Sixteen variants of a minibinder against a VOC domain-containing protein

Target, VOC domain-containing protein: MSNGCSTPGRGVTGPHDAGQRGRQPAAAPRAGRLPHAHDGRTRARVGDLGDDAALAFYVDVLGLEVGADVDFGPMRWLTVRVPGDRKEILLERPGPPAHDEQTAEQVRDLVTKGAGGGWLAFETADVDGTFERLAAAGVDVTQEPMDQPYGRDFGIRDPFGNHIRIGSLKG
Starting binder, a 71-residue minibinder: MSASPDFRLVSGSSNRLTRKLKRFIEEVLRELRRELKKIGGKDPKLRKVYEEAEEIYERFFLRPDGEIVMI

Predicted complex (target, then binder):
Amino acid sequence: MSNGCSTPGRGVTGPHDAGQRGRQPAAAPRAGRLPHAHDGRTRARVGDLGDDAALAFYVDVLGLEVGADVDFGPMRWLTVRVPGDRKEILLERPGPPAHDEQTAEQVRDLVTKGAGGGWLAFETADVDGTFERLAAAGVDVTQEPMDQPYGRDFGIRDPFGNHIRIGSLKG
Amino acid sequence: MSASPDFRLVSGSSNRLTRKLKRFIEEVLRELRRELKKIGGKDPKLRKVYEEAEEIYERFFLRPDGEIVMI
Repeated sequence: MSNGCSTPGRGVTGPHDAGQRGRQPAAAPRAGRLPHAHDGRTRARVGDLGDDAALAFYVDVLGLEVGADVDFGPMRWLTVRVPGDRKEILLERPGPPAHDEQTAEQVRDLVTKGAGGGWLAFETADVDGTFERLAAAGVDVTQEPMDQPYGRDFGIRDPFGNHIRIGSLKG
Repeated sequence: MSASPDFRLVSGSSNRLTRKLKRFIEEVLRELRRELKKIGGKDPKLRKVYEEAEEIYERFFLRPDGEIVMI
């Protein structure tokens, strides 16, 4: 009795990026020359995988847009916003100028464990519809929609442990 | 094709790193202004970076509408 041969597939791809812990010195006063327009891939790729994951979540899943993206060399000023909204969210990662590299690595570790995350609050007219869309997209749900004294909301987390509440306030 | 989401940012965390970011941008502006003065304002690339830094400073630190979340 012989059963069919199974051909084991090769592993598709390991994580591949020149993910190196660049030893960037503290911010030089001279801003890195960022021709904001057409060569955005050259220095932006020294941003780490955290920027890509953040944009995948905030832009691709939440539907926000990039508000500013300016490379100052040791620091990337990257924001997202709801289209048309004046408020912007700075997607700042541990690193200069806020942290030296050793401290930044420790903060990244804590954030990955959910210990140092921030929070955001959004308002929507359609709480349950928004929840269903985000849940179908596989976001990390911390609380399903529930009525509260202040209104109806739900909770999710981004890939870094930041807490996000989305709801409708009582008028 | 994604449409604009039907929600808007109400608030978020802010922390003392905002002051460090403000000081960083202020130092960038000071250095760029000093370099532009040395060359009489005639380097278009340096002037463009200065204008970008000025816009960031005005937009995020002089106008009170922005919120900063650290990730």

The site is one face of the target, with a strand edge beside a greasy patch. In the starting design, binder strand 1 (R8 to S11) paired through its backbone with target E123 and A121, and S13 continued the pairing to W119. Binder strand 2 (E67 to I71) lined up with target E88 and E92. Between them, helix residues L21, F24, I25, A53, I56, F60 and F61 covered a patch built around target F72, M75, W77 and P97. Charged target residues, including R86, K87, E88 and E92, ring that patch. Every structure and outcome here was computed, not measured, so experiments might tell a different story. "The parent" means the best design so far, and each variant was compared with it.

1. It was I71V that was being evaluated, and the resulting binder was predicted to be about as tight a binder of the target as the parent, so the starting design stayed the parent. I71 sits at the end of strand 2, where its side chain rested against target L91 and its backbone bonded to E92. V71 kept the E92 bond, added one to L90, and touched L120 and N162 instead. Both side chains are greasy and similar in size, which probably explains the small effect.

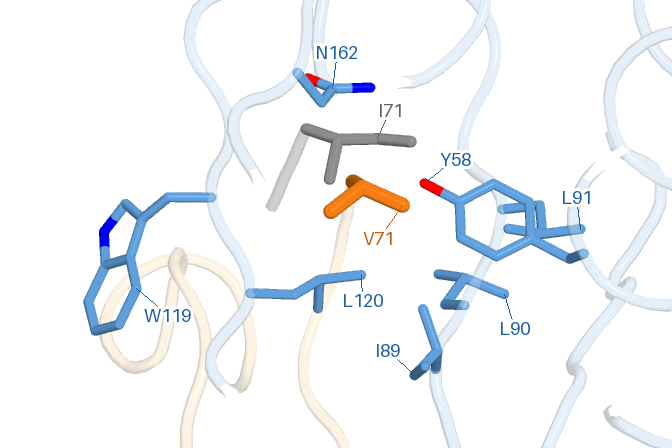
Close-up of I71V, with the old binder laid onto the new pose, the old side chain in gray, the new one in orange and target residues including L90, L91, L120 and N162 in blue. Dashes in these pictures mark polar contacts in a single prediction; the description keeps to bonds found in a majority of the models.

2. Taken together, F7L and I25M appeared to be binding-neutral in the prediction, and the parent was unchanged. F7, in the loop before strand 1, had touched target L62, F122, T124 and T130; L7 kept only L62 and F122. On helix 1, M25 held the same two neighbors as I25, target F72 and W77. Contacts from P5 to G63 and from L9 to L120 also disappeared, as did the backbone bond from D6 to T124. The likely reason for the tie is that both positions stayed greasy.

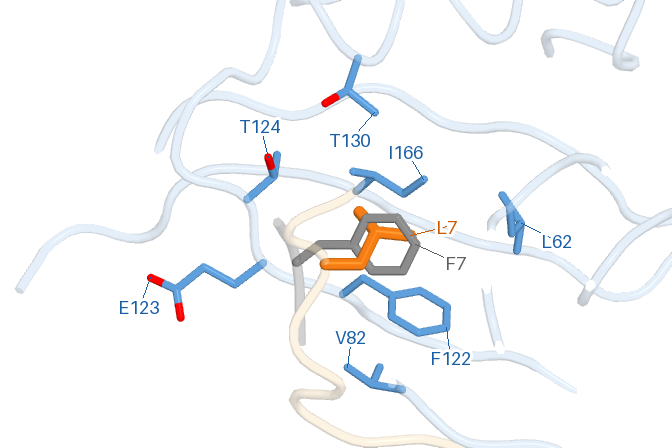
Close-up of F7L, with target residues including L62, F122, T124 and T130.

3. Quick pass on D6Y: it seemed binding-neutral by prediction, so the starting design was still the parent. D6 sits in the loop leading into strand 1, and its backbone had bonded to target T124. Y6 lay against E123, T124 and A125, with a side-chain hydrogen bond to E123 and backbone pairing to A125. The binder also shifted in the model. That is a longer contact list without a better ranking, and the contacts don't say why.

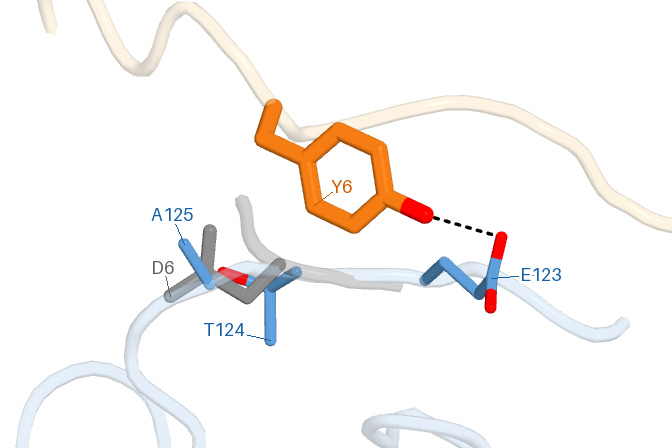
Close-up of D6Y, with the old binder laid onto the new pose and target residues E123, T124 and A125.

4. Consequence of L21I: preserved binding, as far as the model could tell, and no change of parent. L21 is on helix 1 and had touched target M75, W77 and P97. I21 kept M75 and P97, lost W77 and picked up A98, while the pose moved somewhat. Leucine and isoleucine are equally greasy and the same size, so this patch can presumably take either.

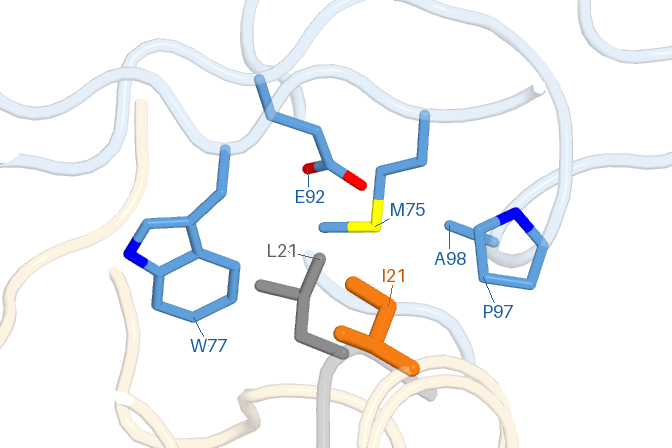
Close-up of L21I, with the old binder laid onto the new pose and target residues including M75, W77, P97 and A98.

5. The modeled complex suggested that L9V plus S11G, versus the parent, did not change binding to the target, and the parent stayed put. Both residues are in strand 1. L9 had reached K87, I89, L120 and F122 on the target; the smaller V9 kept K87 and F122. G11 lost the side-chain contact with W119 but kept its backbone pairing with A121. Nearby, the D6 side chain gained bonds to T124 and the backbone of A125. Those gains may have offset the trimming, though the contacts can't prove it.

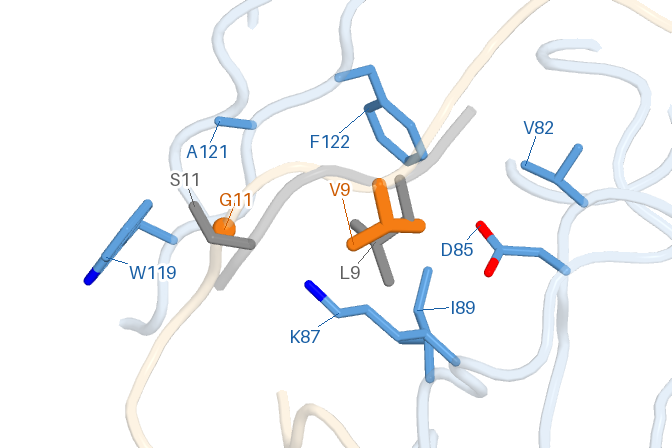
Close-up of L9V and S11G, with target residues including K87, I89, W119, A121 and F122.

6. It was F7L with V69I that was being evaluated, and the resulting binder was predicted to be about as tight a binder of the target as the parent, which was still the starting design. L7 touched target L62, F122 and I166, giving up T124 and T130. In strand 2, V69 had made only light contact with I89, L90 and L120; I69 settled against L120 and showed backbone pairing with E88 and L90. P5, D6 and L9 each lost a contact. Gains and losses may simply have balanced.

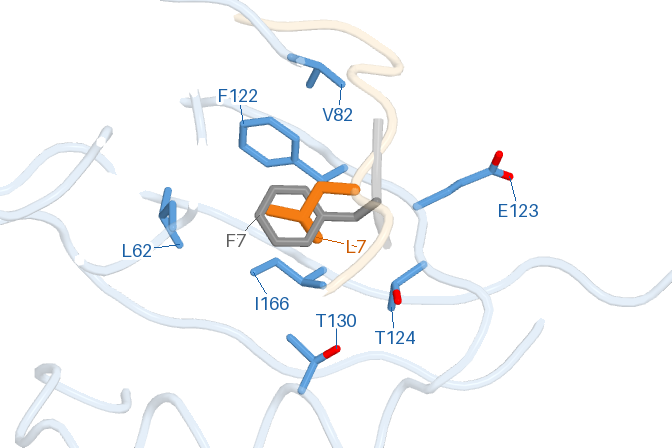
Close-up of F7L, with target residues including L62, F122, T124 and I166.

7. Taken together, V10I and I68L appeared to be binding-neutral in the prediction, leaving the parent as it was. V10 is in strand 1, with its backbone bonded to target K87 and A121 and its side chain on F122 and E123. I10 kept all of that and added A121. In strand 2, L68 kept L90 and reached W77. Against those additions, the salt bridge between binder R8 and target E123 was lost, which might account for the lack of a net gain.

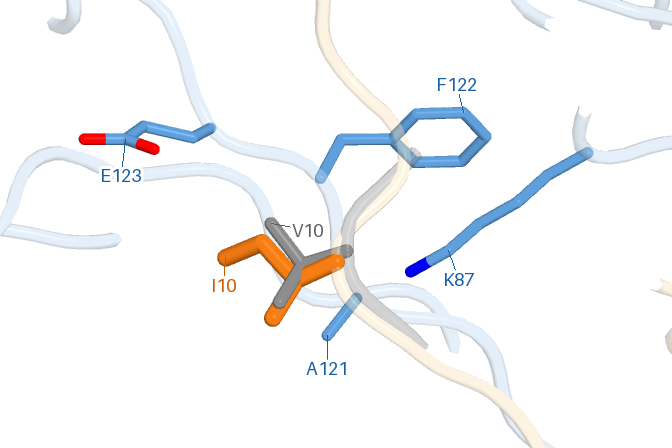
Close-up of V10I, with target residues K87, A121, F122 and E123.

8. Quick pass on F7S plus D65L: the pair seemed to help binding by prediction, and this variant became the new parent. S7 dropped the greasy contacts with target L62 and F122 in favor of a hydrogen bond to T124. D65, in the loop before strand 2, had formed a salt bridge with target R86; L65 lay against R86 instead and paired through its backbone with E88. The pose shifted, and R59 gained a bond to the backbone of R86. The swaps came as a pair, so neither can claim the gain.

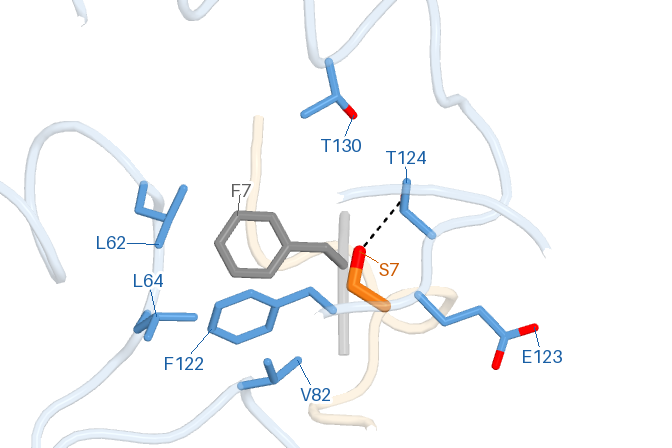
Close-up of F7S, with target residues including L62, F122, T124 and T130.

9. Consequence of K38F plus L65Y: far weaker binding, according to the model, so the parent from variant 8 was kept. K38, on helix 1, had no lasting contact with the target. L65 had lain against target R86 and paired through its backbone with E88. With both swaps in place the model could not settle on a trustworthy placement for the binder, so there are no new contacts to interpret. Two large aromatic rings went in at once, and the result doesn't show which one did the damage.

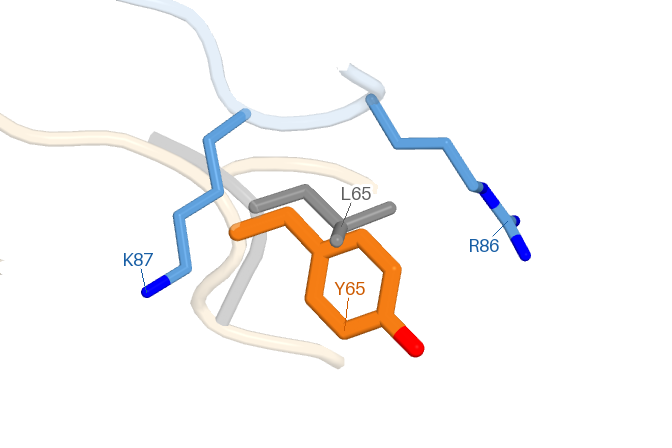
Close-up of L65Y, with target residues R86 and K87.

10. The modeled complex suggested that E67V plus V69I, versus the parent, tightened binding to the target, and this variant became the new parent. Both positions are in strand 2. E67 and V67 made the same backbone bonds to target E88 and L90, but the V67 side chain also touched I89. V69 had touched L120 and N162; I69 added Y58, I89 and L91 and kept its backbone pairing with L90 and E92. A plausible reason is more greasy contact, along with the loss of a negative charge close to E88. The two effects weren't separated.

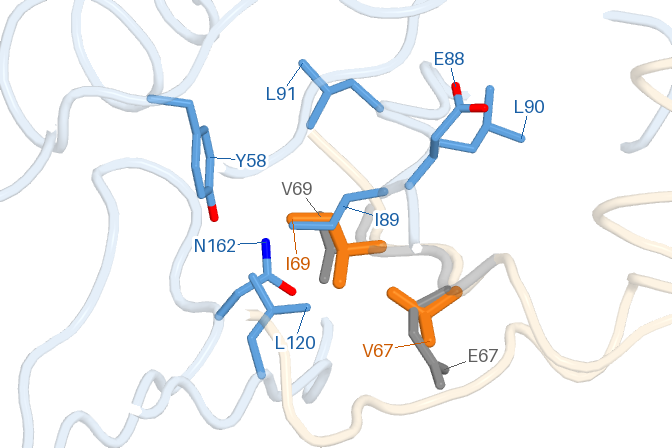
Close-up of V69I and E67V, with target residues including Y58, E88, I89, L91 and L120.

11. It was F24L with I68W that was being evaluated, and the resulting binder was predicted to be a far looser binder of the target than the parent, which therefore stayed. F24, on helix 1, had covered target F72, P74, M75 and P97; L24 kept only P97. W68, in strand 2, held L90 but lost E92. L21 also let go of M75 and P97. Losing the aromatic ring at 24 probably uncovered part of the patch, but the bulky W68 could be just as much to blame.

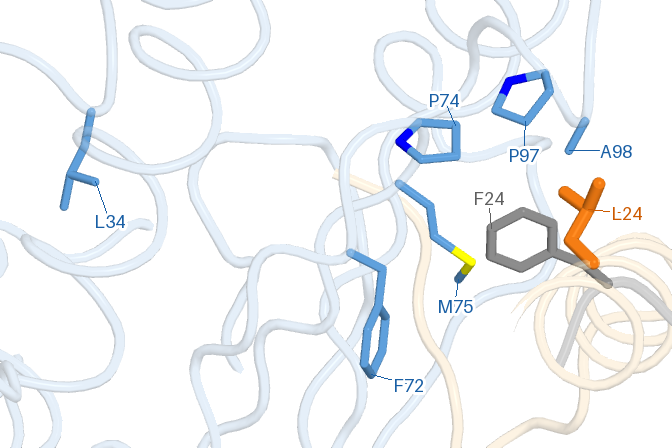
Close-up of F24L, with target residues including F72, P74, M75 and P97.

12. Taken on its own, S7L appeared to favor binding in the prediction, and it became the new parent. S7 had bonded to target T124; L7 gave that up and rested on F122. The pose shifted, the D6 side chain bonded to T124 and to the backbone of A125, and K20 bonded to the backbone of P97. Some contacts from R8 and L9 were lost. A greasy side chain probably suits F122 better than a small polar one does.

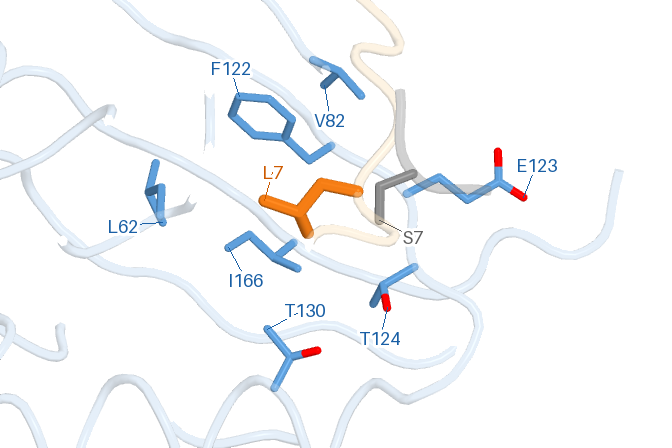
Close-up of S7L, with target residues including L62, F122, T124 and I166.

13. Quick pass on I69R: it seemed to hurt binding badly by prediction, and the parent was unchanged. I69 had been surrounded by target Y58, I89, L91, G118, L120 and N162. R69 formed a salt bridge with E92, touched V107 and V111 and bonded to the backbone of G116, while the binder shifted. Elsewhere, the salt bridge between binder R16 and target E92 was lost. The new charge had a partner, but that probably didn't repay the loss of a greasy side chain from a greasy pocket.

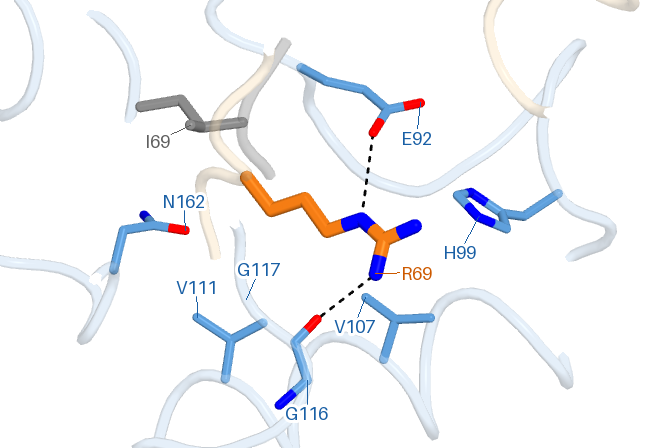
Close-up of I69R, with the old binder laid onto the new pose and target residues including E92, V107, V111, G116 and N162.

14. Consequence of P5A plus V10L: far weaker binding, according to the model, and the parent held. P5 had touched target G63, and A5 had no lasting contact. L10 kept the pairing with A121 and the same side-chain neighbors as V10, but lost the backbone bond to K87. D6, R16 and K20 each lost a polar contact too. These losses fit the direction of the result, though they hardly explain its size, and the two swaps can't be told apart.

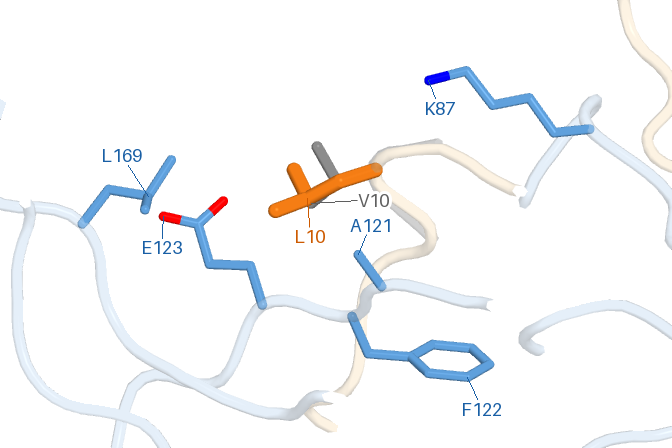
Close-up of V10L, with target residues including K87, A121, F122 and E123.

15. The modeled complex suggested that E35I, versus the parent, greatly loosened binding to the target, so the parent stayed. Position 35 is on helix 1 and had no lasting contact with the target before or after the swap. Farther away, D6 lost its bond to the backbone of A125, and K20 traded the backbone of P97 for that of A98. Contacts don't explain so large a drop.

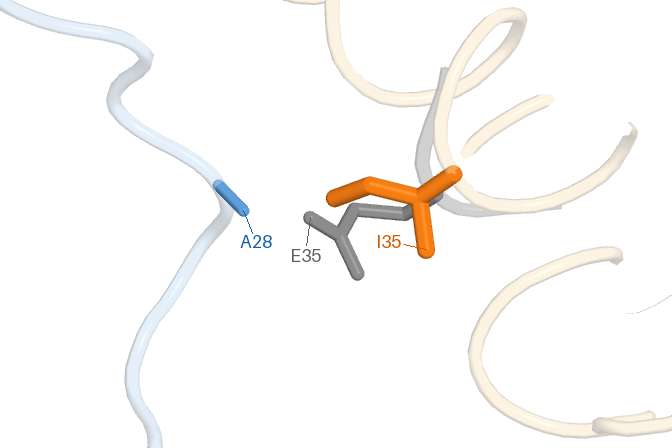
Close-up of E35I, with the old binder laid onto the new pose and target residue A28.

16. It was L7T with I56W that was being evaluated, and the resulting binder was predicted to be a far looser binder of the target than the parent, which was kept. L7 had rested on target F122, and I56, on helix 2, had sat among A68, V70, F72 and W77. The model gave no reliable placement for this variant, so its new contacts can't be read. One guess is that tryptophan was too big for the space I56 filled, but L7T came along with it.

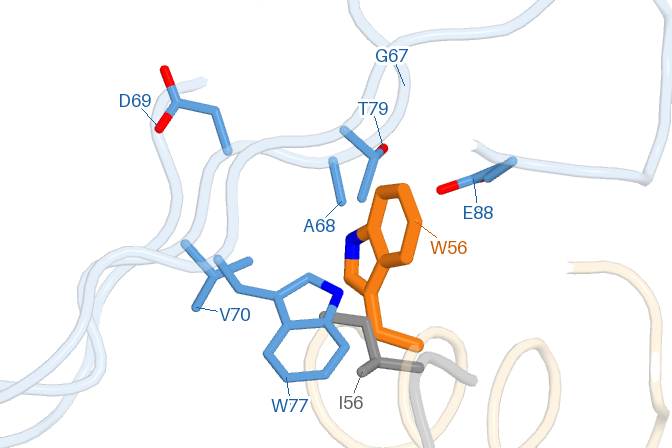
Close-up of I56W, with the variant laid onto the earlier design's pose and target residues including A68, V70, W77 and E88.

The best design overall was therefore variant 12, which carries F7L, D65L, E67V and V69I relative to the start and was predicted to bind far better than it.

Final binder: MSASPDLRLVSGSSNRLTRKLKRFIEEVLRELRRELKKIGGKDPKLRKVYEEAEEIYERFFLRPLGVIIMI

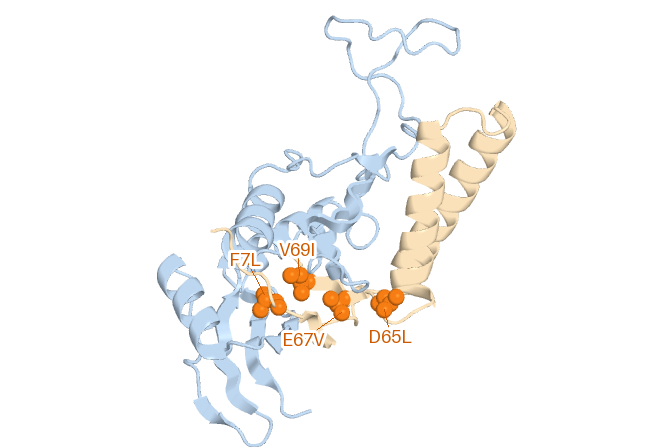
The whole final complex, with the target in pale blue, the binder in pale orange and the side chains that differ from the start as orange spheres.

So what does this target want from a binder? The predictions favor two strands paired with the target's strand edges, and helices that keep its greasy patch covered.

Position 69 gives the clearest lesson. Valine and isoleucine both worked there, while arginine alone was predicted to cost a great deal, so keep it greasy and uncharged. Position 67 did well as valine, but only alongside V69I. At position 7, leucine beat serine in a direct swap, facing target F122. Phenylalanine to leucine was neutral in two pairings, so leucine is a sound choice, not a proven upgrade over the original.

At 65, leucine arrived in a winning pair and tyrosine in a losing one, which favors leucine without settling the matter. F7L with V69I did nothing for the starting design, yet both are in the final one beside D65L and E67V. That hints that the latter two matter, alone or in combination.

On the helices, keep F24 and I56 over the patch around F72 and W77; replacing either came with a large predicted loss, though always with a second swap. Position 21 accepted leucine or isoleucine. In strand 1, position 10 tolerated isoleucine, while leucine there failed alongside P5A.

The things to avoid are a charge at 69 and, more tentatively, oversized aromatics at 56, 65 and 68. Leave E35 alone as well: it touches nothing on the target, yet changing it was predicted to be costly.